# Tuning a minibinder against dTDP-4-dehydrorhamnose 3,5-epimerase

The target is a bacterial dTDP-4-dehydrorhamnose 3,5-epimerase.

Target sequence: MKVVNMNICDIKLIQPSIIKDPRGFFYENYHKEKLEKQGLHIQIKQENMSRSSQGTLRGLHYQFAPYEQAKWVHVTHGHIFDVAVDIRPESSTYGQWVGVHLSDENRQVLVIPEGFAHGFYVLSPTADVVYKCSELYHPESEGAIRWNDPTLNIQWPLLDGPVQVSDKDRVAGFFHP

Starting minibinder sequence: RLRDLPPGEREAILQRADALSRRIAADPAARDLLQRVDHLLGQGKVSDEKLDEIEREYERLRR

Here is the predicted structure of the unmutated complex.
């Protein structure tokens, strides 16, 4: 496995070594020792899975201190555009974002540290998204930012038709720089 | 462009767009108008003139 930095260097991308033969494929989706040797650590407290239809957008979500979540995001079926936004007020990259295509073909893992908001957009007919969290879901500390906030200016690769968002995500507040 | 406006004017337009989006989203017949508002927001091209146009079209649709 190979670990690379994204344009915001605290965000990492894990690229697996996939072994293919006529029966299918094999790869190490998580390997504690190999990842820790590259400085990647997570104490997993919760792992979520969702299935979403094409054109679904979930996000941008975070939890307030002290319940911040690091998230390790991958796709077991389908294809998404996955986004992390730096919301750490003292960061040199505050209000900047990273987007990456995650799929069942590349099987990459986006490693998002605490202090980032997260969302994704579904490009395939369906997508199964799995992510590890460093902290439990705490509804009293959850926050959200509008997915199409013009200050963030996230370049979602939108398909034709309306974006499907939850009622809660549709009314999320805007980013305050 | 929205980014070229003073912060107070920008915030007022964003609040207006938000209120219009919530009103339109409650009406399934107006999904195309909702998509137009979402598109303008994402591009930073939302303005009072564009919101006036969408609001007039929504009122016509409701008749």
């Amino acid at each position: 496995m190979k670990v690379v930095n994204m344009n915001i260097c605290d965000i990492k991308l894990i690229q697996p070594s996939i072994i293919k033969d006529p029966r299918g494929f094999f790869y190490e989706n998580y390997h504690k020792e190999k990842l820790e040797k590259q400085g990647l650590h997570i104490q997993i407290k919760q792992e979520n899975m969702s299935r979403s239809s094409q054109g679904t957008l979930r996000g941008l979500h975070y939890q307030f201190a002290p319940y911040e979540q690091a998230k390790w995001v991958h796709v077991t079926h389908g294809h998404i555009f996955d986004v992390a936004v730096d919301i750490r007020p003292e960061s040199s990259t505050y209000g900047q974002w990273v987007g990456v295509h995650l799929s069942d073909e590349n099987r990459q893992v986006l490693v998002i540290p605490e202090g980032f908001a997260h969302g994704f957009y579904v490009l395939s007919p369906t997508a199964d998204v799995v992510y590890k969290c460093s902290e439990l879901y705490h509804p009293e500390s959850e926050g959200a930012i509008r997915w199409n906030d013009p200050t963030l200016n996230i370049q979602w690769p939108l398909l034709d038709g309306p974006v499907q968002v939850s009622d809660k995500d549709r009314v999320a507040g805007f980013f305050h720089p | 462009r929205l980014r070229d406006l003073p912060p107070g004017e920008r915030e007022a337009i964003l609040q207006r767009a938000d209120a219009l989006s919530r009103r339109i989203a409650a009406d399934p017949a107006a999904r195309d108008l909702l998509q137009r508002v979402d598109h303008l927001l994402g591009q930073g091209k939302v303005s009072d003139e564009k919101l006036d146009e969408i609001e007039r079209e929504y009122e016509r649709l409701r008749r």

Every structure here is predicted, and every binding outcome is inferred from those predictions rather than measured.

## The two helices facing the target

Round 1 tries G42K in helix 2, and the binder bearing it is predicted to underperform the starting design. The original glycine only grazes target N148 and N153, and with lysine there, no reliable placement of the binder emerges. A long, charged side chain may need more room than this spot offers. The mutation is dropped.

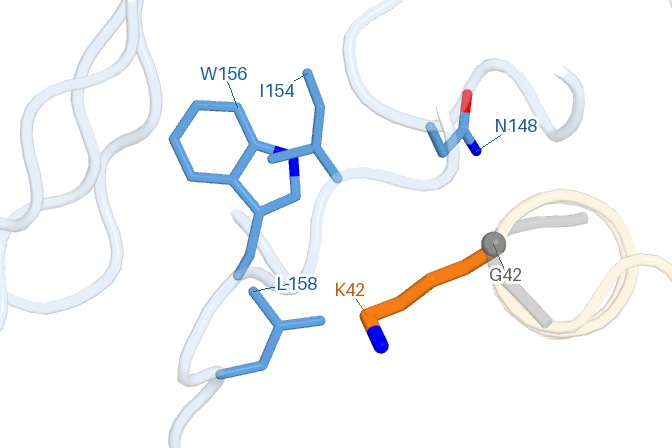
G42K near target N148, I154, W156 and L158, with the old side chain in gray, the new one in orange and the target's residues in blue. Dashes in these pictures mark polar contacts in a single prediction; the description keeps to bonds found in a majority of the models.

In round 2, with L14F/G44M present, predicted binding appears diminished relative to the starting design. Binder L14, in helix 1, rests against target P150 and F174, while the binder's loop residue G44 just brushes P150. Both mutations add bulk near the same proline, so crowding is plausible, but the variant's pose is too uncertain to show it. Neither mutation is kept.

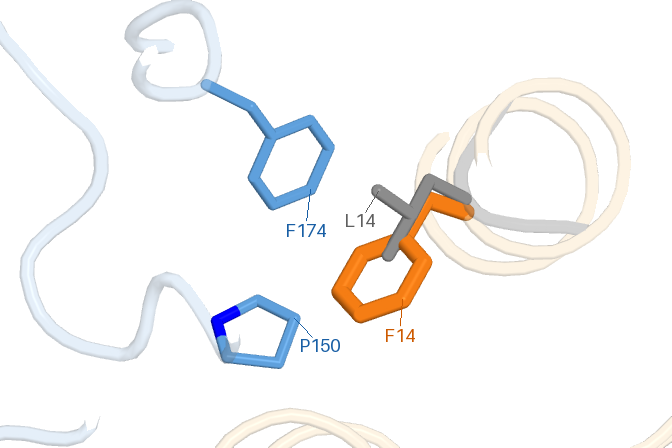
L14F beside target P150 and F174, with the variant laid onto the earlier design's pose.

Carrying R22V/D38T in round 3, the modelled complex appears less stable than the starting one. In helix 1, binder R22 lies against target V171 and hydrogen-bonds to its backbone, though it also sits near the like charge of target R146. In helix 2, binder D38 contacts target W147, makes a backbone hydrogen bond with N148 and forms a salt bridge with R170.

The variant finds no convincing pose. Removing a possible repulsion may not repay the loss of those polar interactions, although the two effects cannot be separated. The starting design stays.

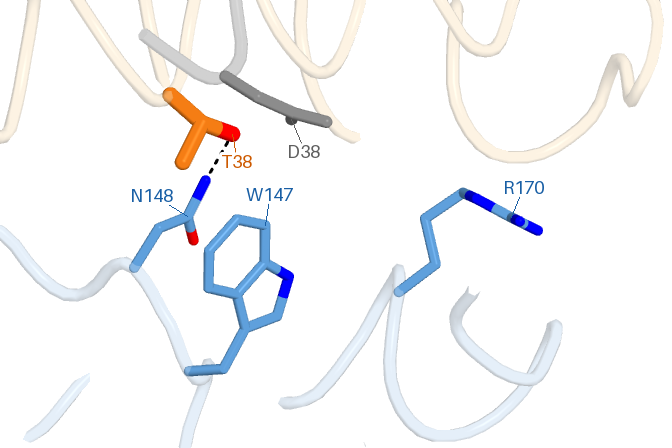
D38T with target W147, N148 and R170.

Round 4 applies L41F to helix 2, and binding is predicted to go up sharply. Leucine and phenylalanine both sit against target F174, but the ring offers a broader, aromatic surface to that aromatic partner. The binder also shifts: its S21 gains a hydrogen bond to target R146, its D38 gains one to target N148, and its V46 settles against target P150.

The benefit may therefore come from reseating the whole interface as well as from the local fit. The L41F variant becomes the best design so far.

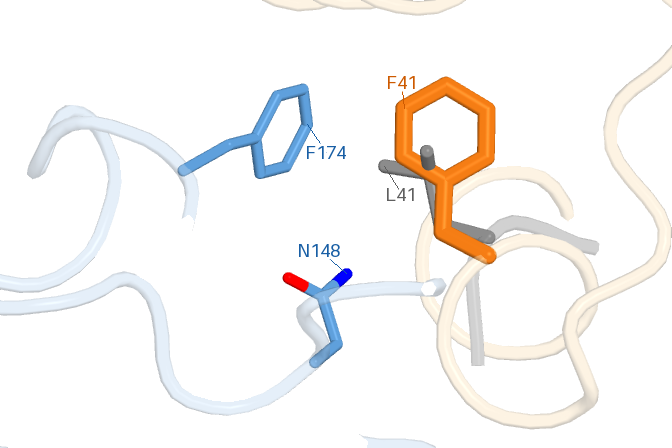
L41F with target N148 and F174.

In round 5, the binder bearing L34T/Q35N is predicted to outperform the best design so far. Both helix 2 positions keep their partners, with T34 against target R170 and N35 against target P162. Elsewhere, binder H39 now meets target L158 and binder F41 meets target N148, while binder D38 gives up its newly gained hydrogen bond to N148.

Shorter side chains may let the helix settle more snugly, but neither mutation can be credited alone. Both are carried forward.

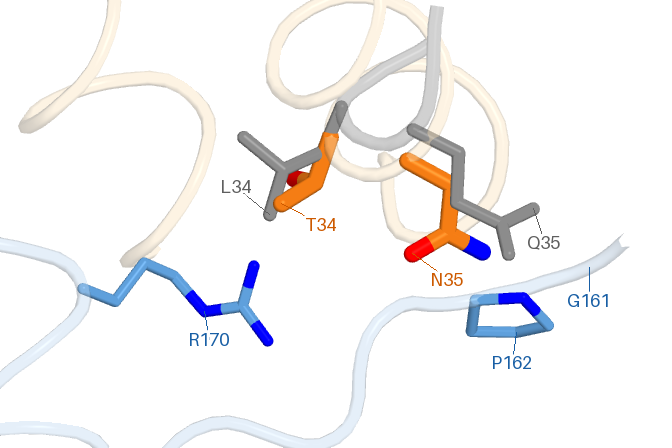
L34T/Q35N with target G161, P162 and R170.

## The N-terminal region and the middle of helix 2

Round 6 introduces L2V/R10H, and in their presence computed binding appears greatly diminished. In the binder's N-terminal loop, valine contacts target P150 just as leucine does. In helix 1, binder R10 only skims target T151 and P177, whereas histidine lies against both and hydrogen-bonds to T151.

These contacts look, if anything, richer, so they do not explain the result. A new hydrogen bond is no guarantee of a better design, and the pair is discarded.

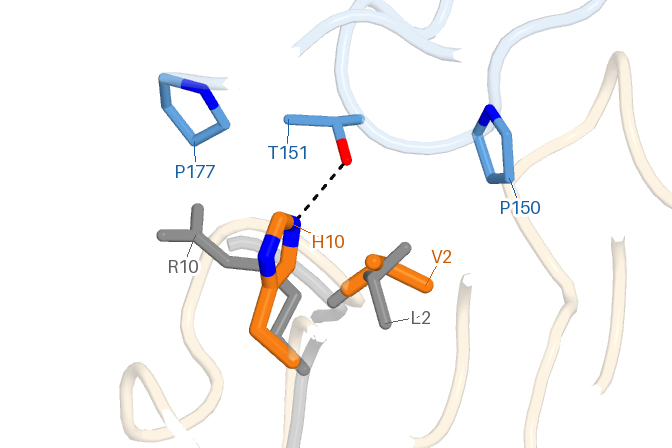
L2V/R10H with target P150, T151 and P177.

With H39K in round 7, the predicted complex appears about as stable as that of the best design so far. This helix 2 histidine leans on target L158. Lysine preserves that contact and adds hydrogen bonds to the backbone of target L159 and G161. Its amino group suits exposed backbone carbonyls, but the cost of shedding water and restraining a flexible chain may cancel the gain. The mutation is not adopted in this round.

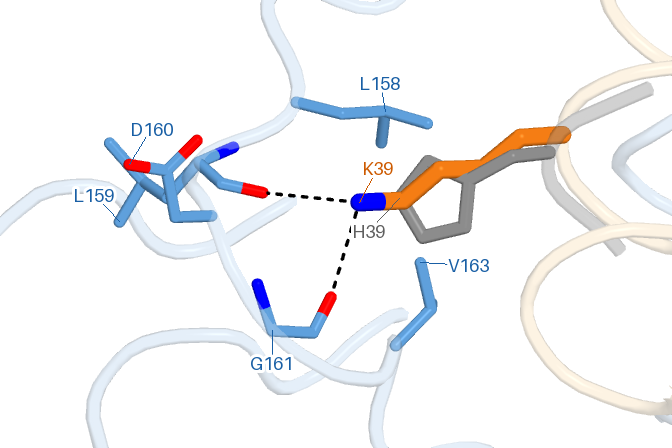
H39K with target L158, L159, D160, G161 and V163.

When round 8 applies L2F to the N-terminal loop, binding is expected to go up. Leucine reaches only target P150, while phenylalanine spreads across both P150 and T151. Binder H39 also picks up a contact with target V163. Aromatic rings often stack well on proline, and the wider coverage plausibly accounts for the improvement. L2F joins the best design so far.

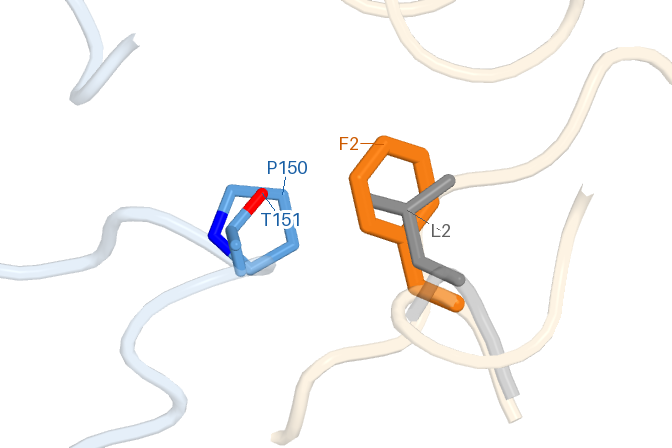
L2F with target P150 and T151.

## Around target W147, R170 and F174

Round 9 tests D38Y, and the binder bearing it is predicted to fall far short of the best design so far. The aspartate in helix 2 engages target W147, N148 and R170, and once it is replaced the binder cannot be placed with confidence. Tyrosine lacks the negative charge that pairs with R170 and is also much larger, so lost attraction, crowding or both may be responsible. Binder D38 stays.

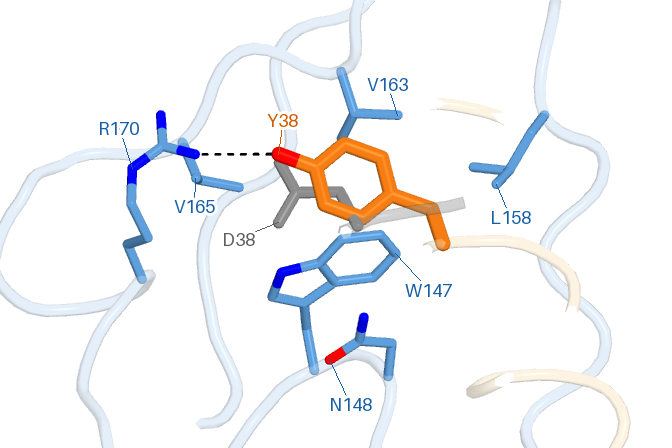
D38Y with target W147, N148, L158, V163, V165 and R170.

In the presence of R3H/F41K in round 10, modelled binding appears much weaker. Binder R3, in the N-terminal loop, makes only glancing contact with target T151, whereas binder F41 presses against target N148 and F174. The variant has no dependable pose.

Putting a charge where an aromatic ring meets F174 is the likelier cause, though R3H is not tested separately and could contribute. Both mutations are rejected.

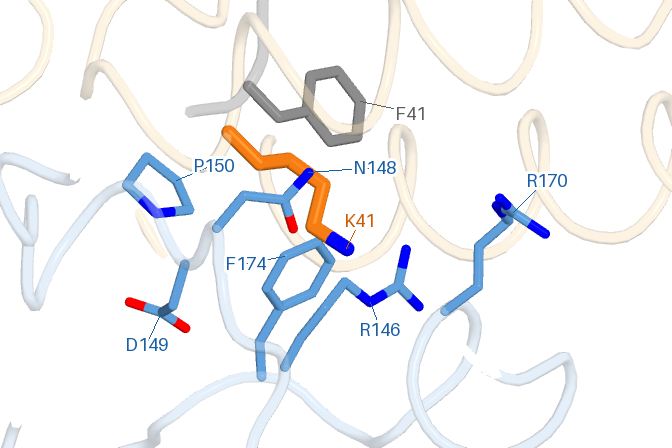
F41K among target R146, N148, D149, P150, R170 and F174, with the variant laid onto the earlier design's pose.

Carrying F2L/L14A in round 11, the computed complex appears far less stable than that of the best design so far. Binder F2 covers target P150 and T151, and binder L14 spans target P150 and F174. Shrinking both removes nonpolar surface around the proline, and no clear binding mode remains.

Earlier designs dock with leucine at position 2, which casts suspicion on L14A, although F2L also undoes a predicted gain. Neither is carried forward.

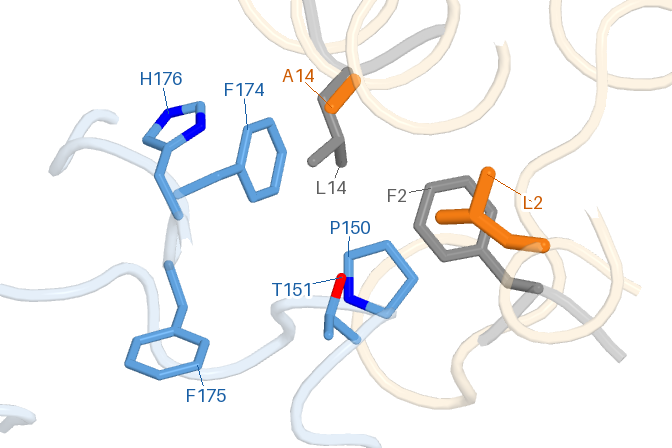
F2L/L14A near target P150, T151, F174, F175 and H176, with the variant laid onto the earlier design's pose.

## Helix 2 and its neighbours

If H39K/G42A is applied to helix 2, as in round 12, binding is predicted to rise. Before the change, binder H39 contacts target L158 and V163 and hydrogen-bonds to the backbone of G161. Lysine gives up that packing and bonds to the backbone of both L159 and G161. Binder G42 hardly reaches target W147, N148 and I154, whereas alanine sets its methyl group against W147.

Alanine also favors a helix more than glycine does. Since H39K alone makes little difference in round 7, G42A may supply the gain, but that comparison uses an earlier design. Read alongside G42K, the result suggests room for only a small side chain at position 42. Both mutations are kept.

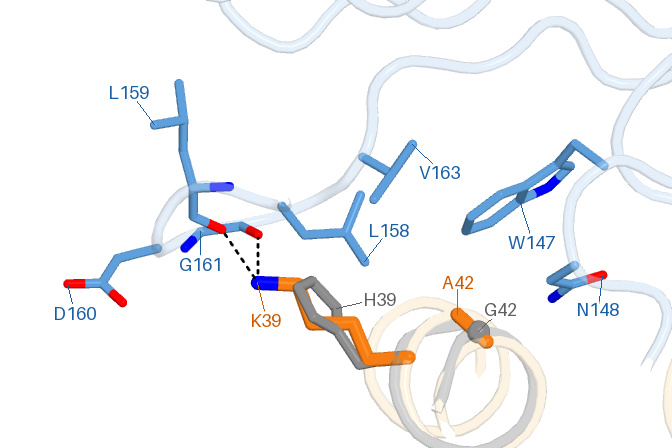
H39K/G42A with target W147, N148, L158, L159, D160, G161 and V163.

In round 13, the binder bearing A25E/G44A is predicted to underperform the best design so far by a wide margin. In helix 1, binder A25 has only faint contact with target R170 and V171, while glutamate lies along R170 and forms a salt bridge with it. In the binder's loop, A44 firms up glycine's light contact with target P150 and N153. Binder F41 also reaches P150.

However, binder F2 loses target T151, binder S21 loses its hydrogen bond to target R146, and binder T34 loses target R170. Attractive local contacts seem to come at the expense of the wider fit, and either mutation could be responsible. The pair is dropped.

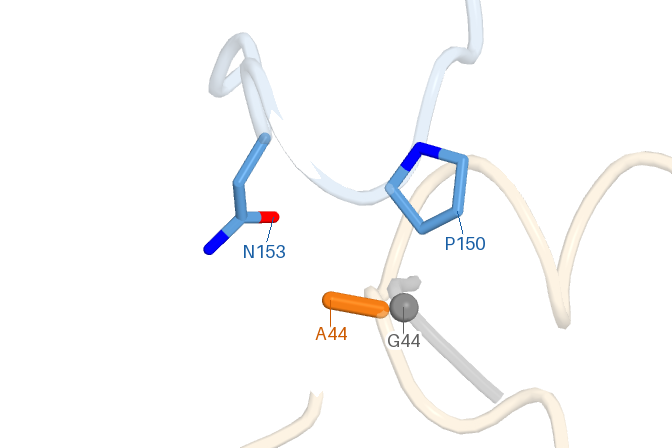
G44A with target P150 and N153.

With D38S present in round 14, predicted binding appears greatly diminished. Serine retains the contact with target W147 and the backbone hydrogen bond with N148, but it cannot form the salt bridge with R170. Binder T34 also parts from R170, while binder A42 gains a contact with N148.

This single mutation is informative because serine is small, making crowding unlikely. Together with D38Y, it points to negative charge as the likely requirement at this position. The aspartate is retained.

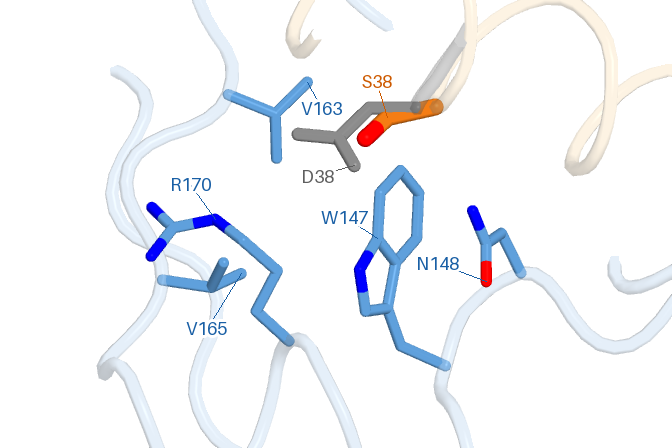
D38S with target W147, N148, V163, V165 and R170.

Carrying N35L in round 15, the modelled complex appears about as stable as that of the best design so far. Either side chain at this helix 2 position rests on target P162. Binder D38 adds packing against target R170 and binder K39 against target V163, with no evident net benefit. The site seems to accept a polar or nonpolar residue of this size, and asparagine stays.

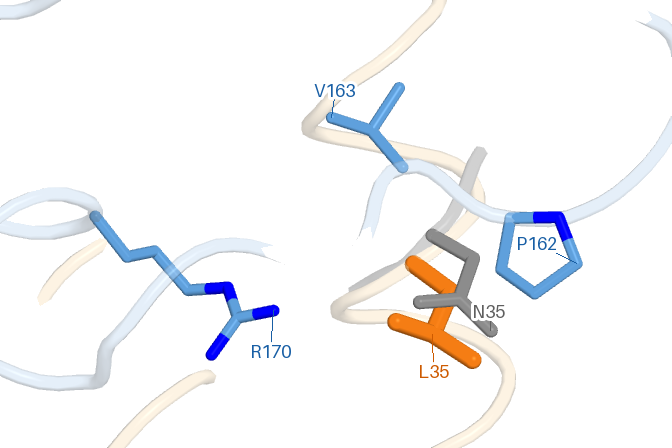
N35L with target P162, V163 and R170.

Round 16 applies D38S/G44I, and binding is expected to drop steeply. The binder again loses the charge that pairs with target R170, while a bulky, branched isoleucine replaces the loop glycine that skirts target P150 and N153. No trustworthy pose results. D38S alone already causes a large predicted loss, so the effect of G44I is unknown. Neither mutation is kept.

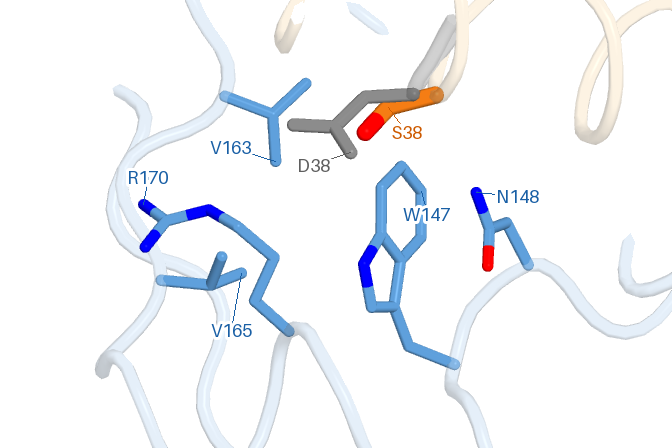
D38S from the D38S/G44I variant, with target W147, N148, V163, V165 and R170.

## The interface as a whole

The best design overall comes from round 12 and carries L2F/L34T/Q35N/H39K/L41F/G42A. It is predicted to bind far better than the starting design, and its interface is modelled with confidence.

Final sequence: RFRDLPPGEREAILQRADALSRRIAADPAARDLTNRVDKLFAQGKVSDEKLDEIEREYERLRR

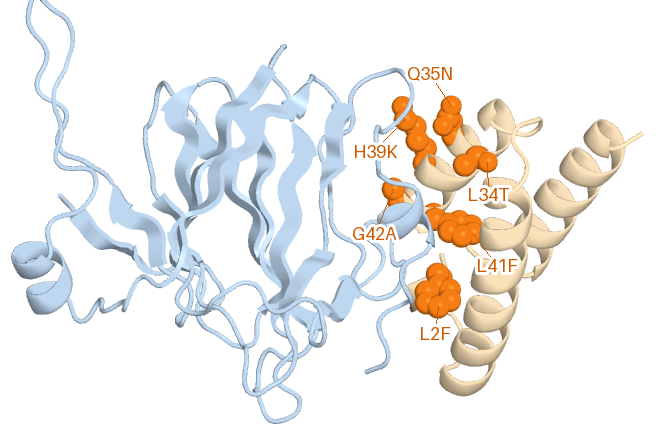
The whole final complex, with the target in pale blue, the binder in pale orange and the side chains that differ from the start as orange spheres.

The predictions favor a binder that covers target P150 and F174 with well-fitted nonpolar side chains. Phenylalanine at binder position 41 brings the largest step, phenylalanine at 2 adds to it, and binder L14, A17 and V46 complete the patch. They also favor aspartate at 38, facing target R170, as every variant lacking it fares worse. Binder D18 and S21 engage target R146, though neither is tested by mutation.

Along helix 2, the favored design has alanine at 42 against target W147, threonine at 34 against target R170, and lysine at 39 bonding to the target's backbone. Positions 35 and 39 look comparatively tolerant.

The predictions disfavor removing the charge at binder position 38 or placing lysine at 42. With less certainty, because these mutations come only in pairs, they also argue against lysine at 41, resizing binder L14 or replacing binder G44. Above all, they favor added contacts that leave the nonpolar patch and the salt bridge from binder D38 intact.